User: The target is the TFIIS central domain of human SPOC domain-containing protein 1.

Target sequence: VRGTVVRSMQEVLWTRLRELPDPVLSEEVVEGIAAGIEAALWDLTQGTNGRYKTKYRSLLFNLRDPRNLDLFLKVVHGDVTPYDLVRMSSMQLAPQELARWRDQEEKRGLNIIEQQQKEPC

Starting antibody Fv, with heavy (HC) and light (LC) chains each numbered sequentially: VH: QITLKESGPTLVKPTQTLTLTCSFSGFSVSTRGVFAGWIRQPPGKALEWLALIASNDAKLHTTSLKTRLTISKDTSKNQVVLTMTNMDPVDTATYYCARFTFSAGTFRFTVEIWGQGTTVTVSS VL: ELVLTQPPSVSAAPGQKVTISCSGSSSNTERNTVSWYQQLPGTAPKLLIYDNNKRPSGIPDRFSGSKSGTSATLGITGLQTGDEADYYCGTSKNLLIPVVFGGGTELTVL

All structures and binding effects here are computed, not measured, and may be mistaken.

What happens on changing HC phenylalanine 107 to tryptophan?

Model: This variant is predicted to bind better and becomes the best design so far. In CDR-H3, HC Phe107 touches the target's Ile33, Gly78 and Pro82. Tryptophan gives up Gly78, adds Ile37, Val75, Val80 and Thr81, and hydrogen-bonds to the Ile33 backbone. Its larger ring probably fills this mostly nonpolar patch better, while supplying a donor that phenylalanine lacks.

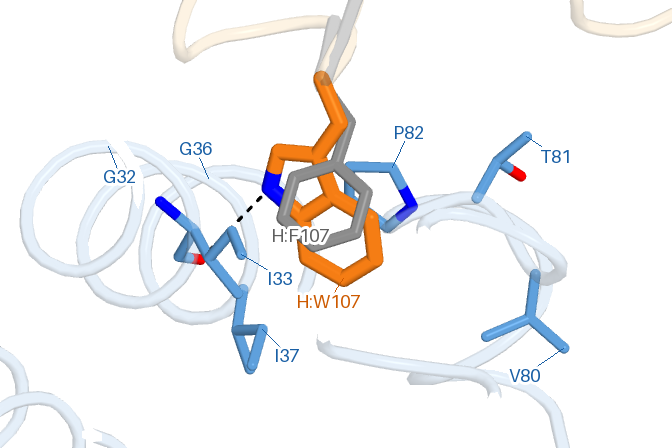
HC phenylalanine 107 (gray) to tryptophan (orange), with target residues including Ile33, Ile37 and Pro82 in blue. Throughout, dashed lines are the polar contacts of just the one model drawn; some don't hold up in repeat predictions, and the text doesn't count them.

User: With that kept, what about HC alanine 104 to glutamine?

Model: The modelled interaction gets weaker. Either CDR-H3 residue rests against target Gly32, but with glutamine, HC Trp107 loses its hydrogen bond and its contact with target Ile37. A longer side chain may crowd the loop against the helix, so alanine stays.

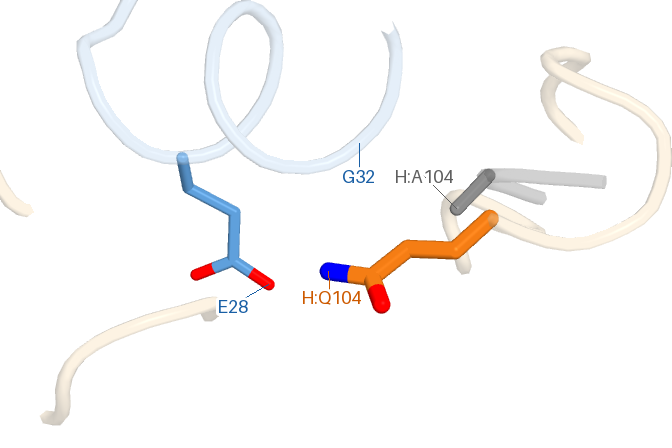
HC alanine 104 to glutamine, beside target Glu28 and Gly32.

User: And LC glutamate 30 to tyrosine?

Model: It is predicted to bind worse and is dropped. Neither residue holds a steady target contact from this CDR-L1 position. Its neighbor LC Arg31 shifts its packing from target Tyr83 to Asp84, so the effect may be indirect.

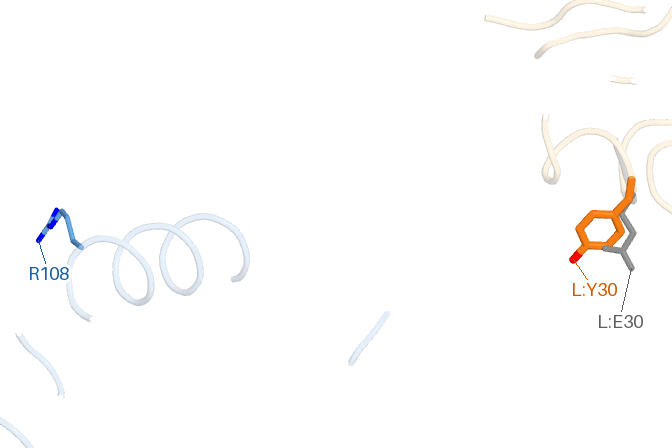
LC glutamate 30 to tyrosine, with the target's Arg108.

User: How does LC serine 27 to tryptophan fare?

Model: Predicted binding is worse, so serine stays. This CDR-L1 site has no lasting target contact either way. Elsewhere, HC Phe102 and Ala104 come away from target Gly32, and the HC Trp107 hydrogen bond moves from target Ile33 to Gly32. How the swap would cause this is unclear.

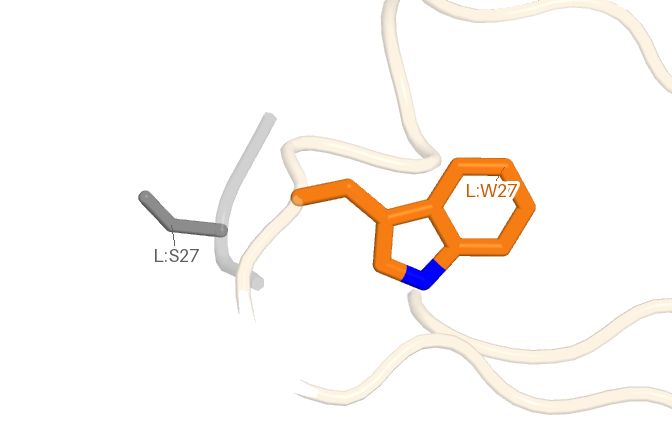
LC serine 27 to tryptophan, with no target residue near enough to show.

User: What about HC tryptophan 107 to tyrosine?

Model: That weakens the modelled interaction. Tyrosine touches target Ile33, Gly78 and Pro82, as phenylalanine does, and hydrogen-bonds to the Val75 backbone. It loses Ile37, Val80, Thr81 and the bond to Ile33. An aromatic ring with a donor is apparently not enough without the shape of tryptophan, which stays.

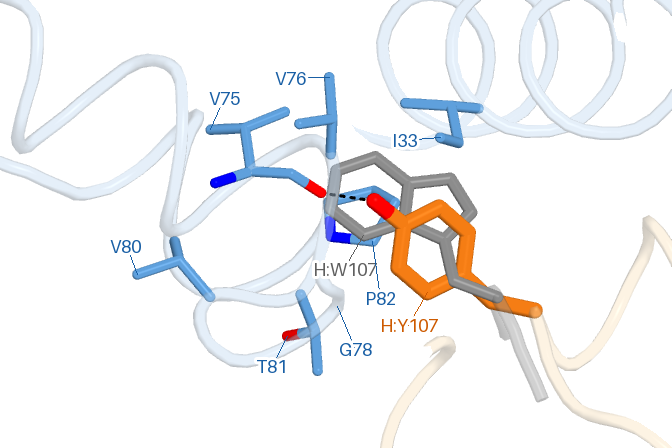
HC tryptophan 107 to tyrosine, among target residues including Ile33, Val75 and Pro82.

User: What does HC threonine 106 to isoleucine do?

Model: Predicted binding is about the same, and threonine is retained. Its faint contact from CDR-H3 to target Pro82 disappears, and HC Trp107 loses target Val75 and Val80. New contacts, including HC Leu60 with target Leu25, may compensate.

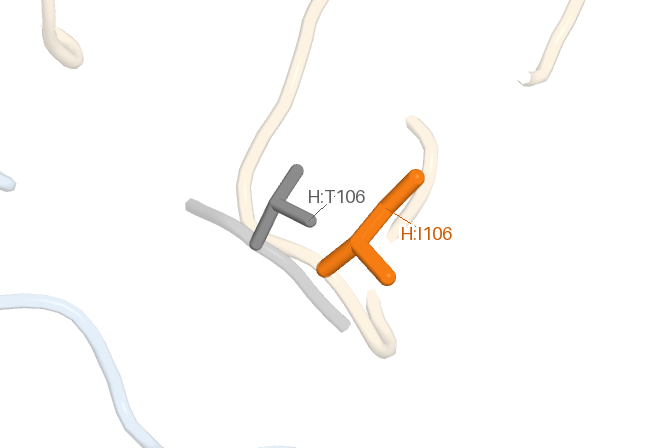
HC threonine 106 to isoleucine, with no target residue in close range.

User: And HC glycine 33 to histidine?

Model: The modelled interaction hardly changes, so glycine stays. Histidine preserves this CDR-H1 position's backbone hydrogen bond to target Glu28 and also leans against that residue. However, HC Trp107 and HC Arg108 lose their bonds to the target backbone, perhaps cancelling any gain.

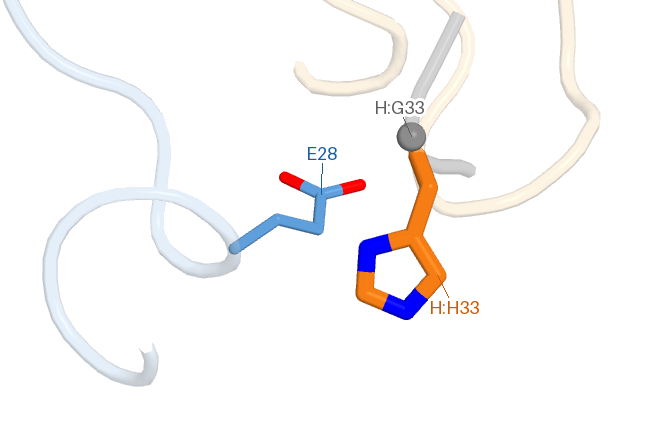
HC glycine 33 to histidine, next to target Glu28.

User: How about HC arginine 108 to tyrosine?

Model: This variant is predicted to bind worse and is set aside. Arginine hydrogen-bonds from CDR-H3 to the backbone of target Gly78, whereas tyrosine only grazes Thr81. The antibody shifts on the target and HC Trp107 loses its hydrogen bond, suggesting that arginine helps position the loop.

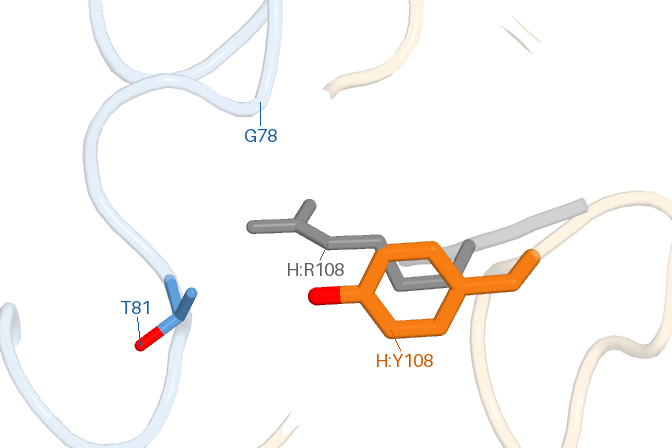
HC arginine 108 to tyrosine, with target Gly78 and Thr81.

User: What comes of LC serine 92 to threonine?

Model: The modelled interaction gets far weaker, so serine remains. Neither residue steadily touches the target from this CDR-L3 site, yet CDR-H3 loses contacts with target Gly32 and the hydrogen bond to Ile33. The extra methyl might disturb packing between loops, but the contacts do not explain so large a loss.

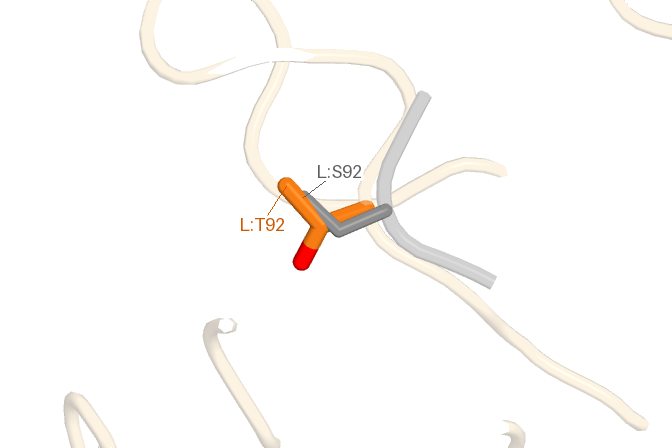
LC serine 92 to threonine, with no target residue close enough to appear.

User: And HC phenylalanine 35 to histidine?

Model: It is predicted to bind far worse and is discarded. Phenylalanine in CDR-H1 lies against target Val29, a nonpolar contact that probably suits the smaller, more polar histidine poorly. The variant cannot be placed reliably on the target, so its contacts are unknown.

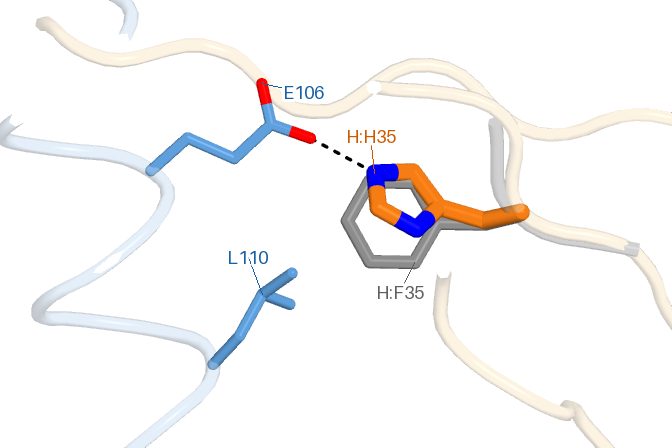
HC phenylalanine 35 to histidine, overlaid in the variant's pose with target Glu106 and Leu110.

User: What about LC leucine 95 to phenylalanine?

Model: Predicted binding stays level, and leucine is kept. Both CDR-L3 residues touch target Ile33, His77 and Gly78 and share a backbone-to-backbone hydrogen bond with His77. Phenylalanine trades target Val29 for Leu25 and Val76, so the site seems to accept either hydrophobic shape.

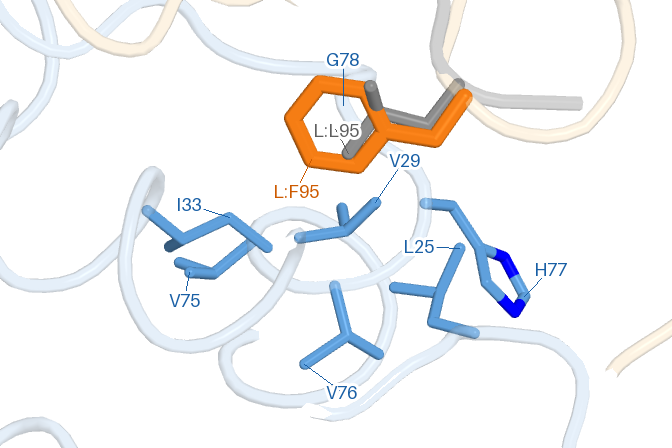
LC leucine 95 to phenylalanine, amid target residues including Leu25, Ile33 and His77.

User: How does HC glycine 33 to lysine compare?

Model: There is little change in the modelled interaction, and glycine again stays. Lysine only brushes target Glu28 and loses the backbone hydrogen bond to it. HC Ser55 forms one to Glu28 instead, which may even things out.

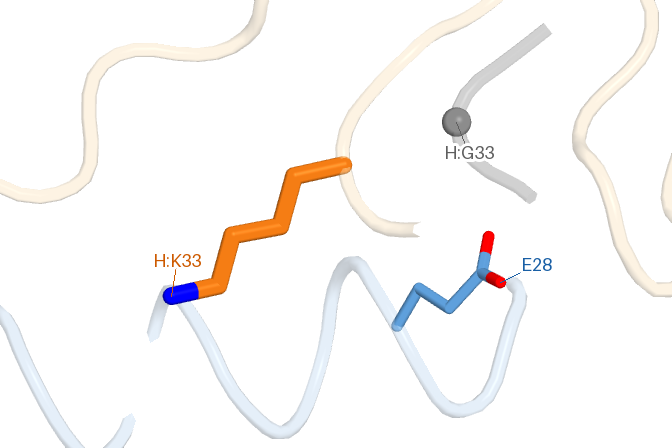
HC glycine 33 to lysine, beside target Glu28.

User: And LC serine 27 to aspartate?

Model: The variant is predicted to bind worse and is not kept. Aspartate, like serine, makes no stable target contact. HC Phe102 loses target Gly32, and HC Trp107 loses its bond to target Ile33. Since both bulky and small acidic replacements fare worse, serine may support the shape of its own loop.

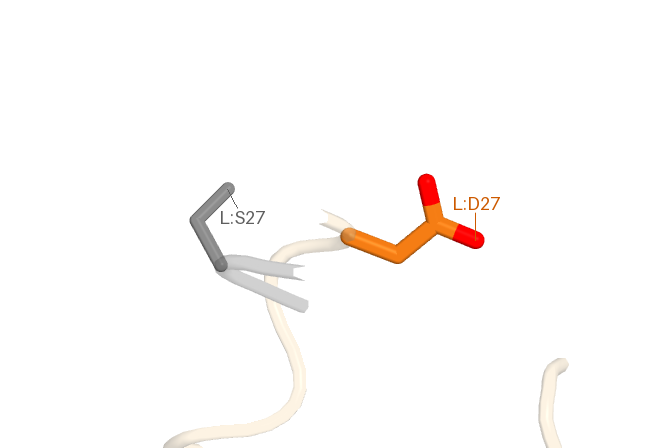
LC serine 27 to aspartate, with no target residue nearby to show.

User: What happens with HC arginine 108 to asparagine?

Model: The modelled interaction weakens, so arginine stays. Asparagine loses the bond to target Gly78 and finds no steady replacement. As with tyrosine, the antibody repositions and HC Trp107 loses its hydrogen bond. Arginine's long reach and charged tip probably both help here.

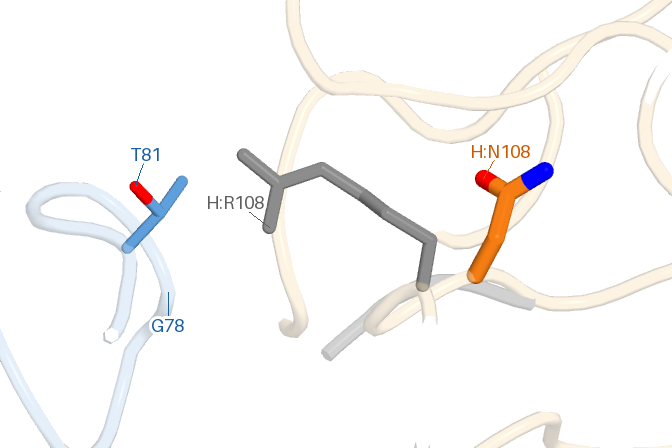
HC arginine 108 to asparagine, with target Gly78 and Thr81.

User: What about HC glycine 105 to arginine?

Model: It is predicted to bind better, and the swap joins HC Trp107 in the best design so far. Both residues merely skim target Pro82, and LC Leu95 loses target Val29, so the contacts do not explain the gain. Replacing glycine might stiffen CDR-H3, or the positive charge might suit this acidic target surface.

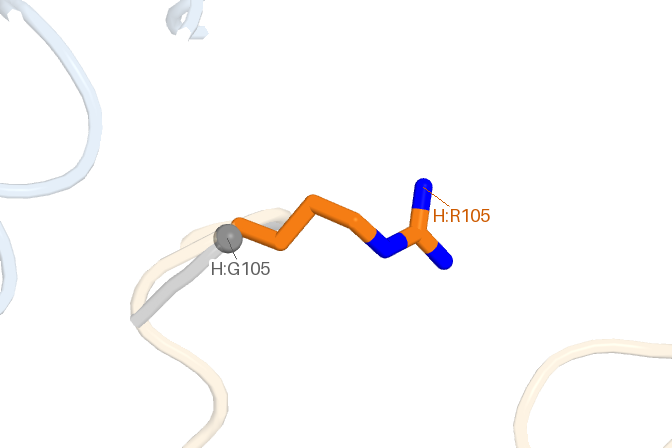
HC glycine 105 to arginine, with no target residue close enough to draw.

User: From there, what does HC phenylalanine 102 to methionine do?

Model: Predicted binding is much the same, so phenylalanine remains. Its ring in CDR-H3 covers target Val29 and Gly32, while methionine has no persistent contact. The antibody settles differently: HC Arg32 loses its salt bridge to target Glu31, and HC Ala58 gains target Glu28 and Val29, possibly making up the difference.

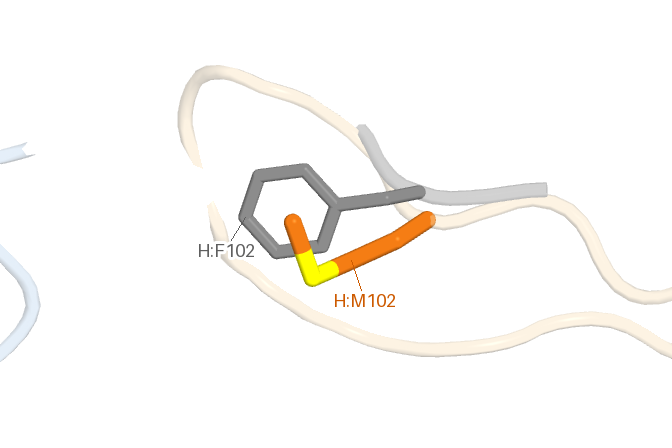
HC phenylalanine 102 to methionine, overlaid in the variant's pose with no target residue in range.

User: And HC arginine 32 to lysine?

Model: The modelled interaction is essentially unchanged, and arginine stays. Both CDR-H1 residues lie against target Glu28 and form a salt bridge with Glu31, suggesting that either long, positive side chain serves.

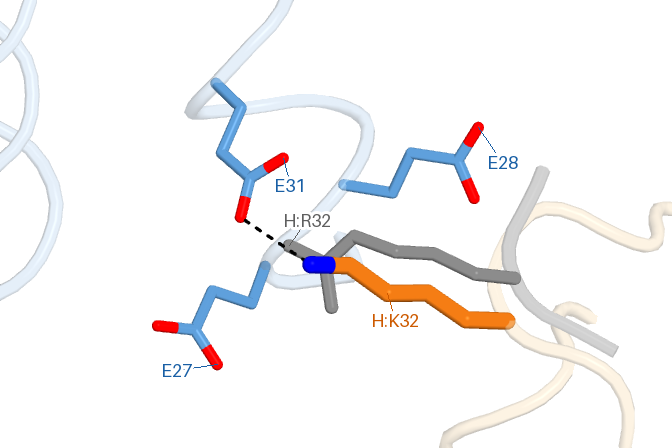
HC arginine 32 to lysine, near target Glu27, Glu28 and Glu31.

User: How about HC asparagine 56 to aspartate?

Model: The modelled interaction gets stronger, and the swap is kept. This CDR-H2 residue still touches target Ser26 and now hydrogen-bonds to the Glu27 backbone. Glu27 begins a helix, where exposed backbone NH groups tend to welcome a carboxylate. That may explain why aspartate helps despite the nearby glutamates.

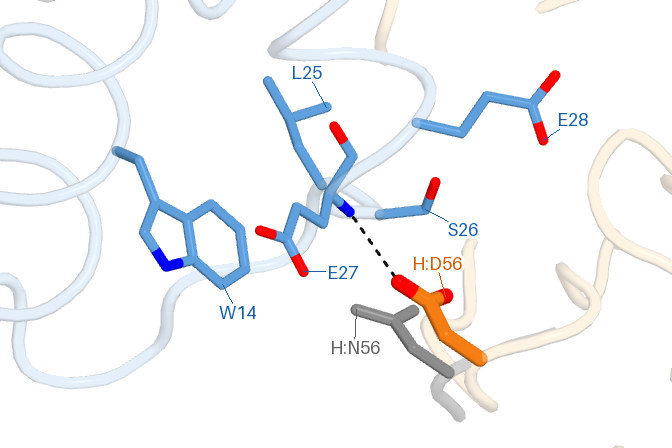
HC asparagine 56 to aspartate, with target residues including Ser26, Glu27 and Glu28.

User: Which design comes out best overall?

Model: It combines HC phenylalanine 107 to tryptophan, HC glycine 105 to arginine and HC asparagine 56 to aspartate. It is predicted to bind far better than the starting design, with a confidently modelled interface.

Final sequence: VH: QITLKESGPTLVKPTQTLTLTCSFSGFSVSTRGVFAGWIRQPPGKALEWLALIASDDAKLHTTSLKTRLTISKDTSKNQVVLTMTNMDPVDTATYYCARFTFSARTWRFTVEIWGQGTTVTVSS VL: ELVLTQPPSVSAAPGQKVTISCSGSSSNTERNTVSWYQQLPGTAPKLLIYDNNKRPSGIPDRFSGSKSGTSATLGITGLQTGDEADYYCGTSKNLLIPVVFGGGTELTVL

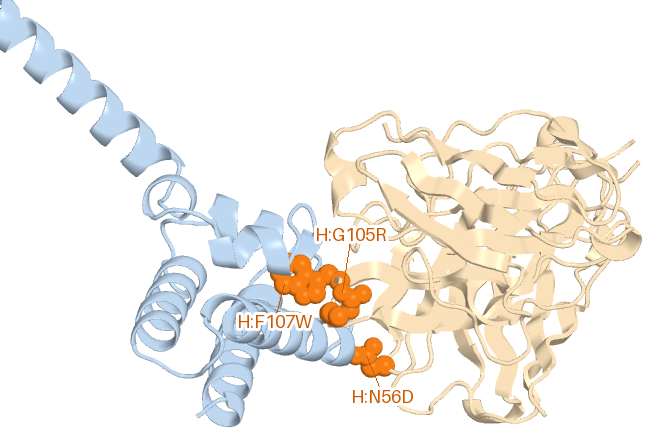
The final complex, with the target pale blue, the binder pale orange and the changed side chains as orange spheres.

User: What does this target want from a binder?

Model: The predictions favor a hydrophobic center. Tryptophan at HC 107 covers the target patch around Ile33, Ile37 and Pro82, phenylalanine at HC 35 meets target Val29, and leucine or phenylalanine at LC 95 sits by target Ile33 and His77.

Around that center, they favor hydrogen bonds to the target backbone, from HC Asp56 to Glu27 and from HC Arg108 to Gly78. Arginine or lysine at HC 32 pairs with target Glu31, and LC Arg31 pairs with target Asp84, though no variant tests that residue. Arginine is also preferred over glycine at HC 105, for uncertain reasons.

They argue against smaller aromatic rings at HC 107, histidine at HC 35, glutamine for the small HC Ala104, and tyrosine or asparagine at HC 108. They also favor leaving LC Ser27, Glu30 and especially Ser92 alone: these make no steady target contact, yet every swap tried there weakens predicted binding.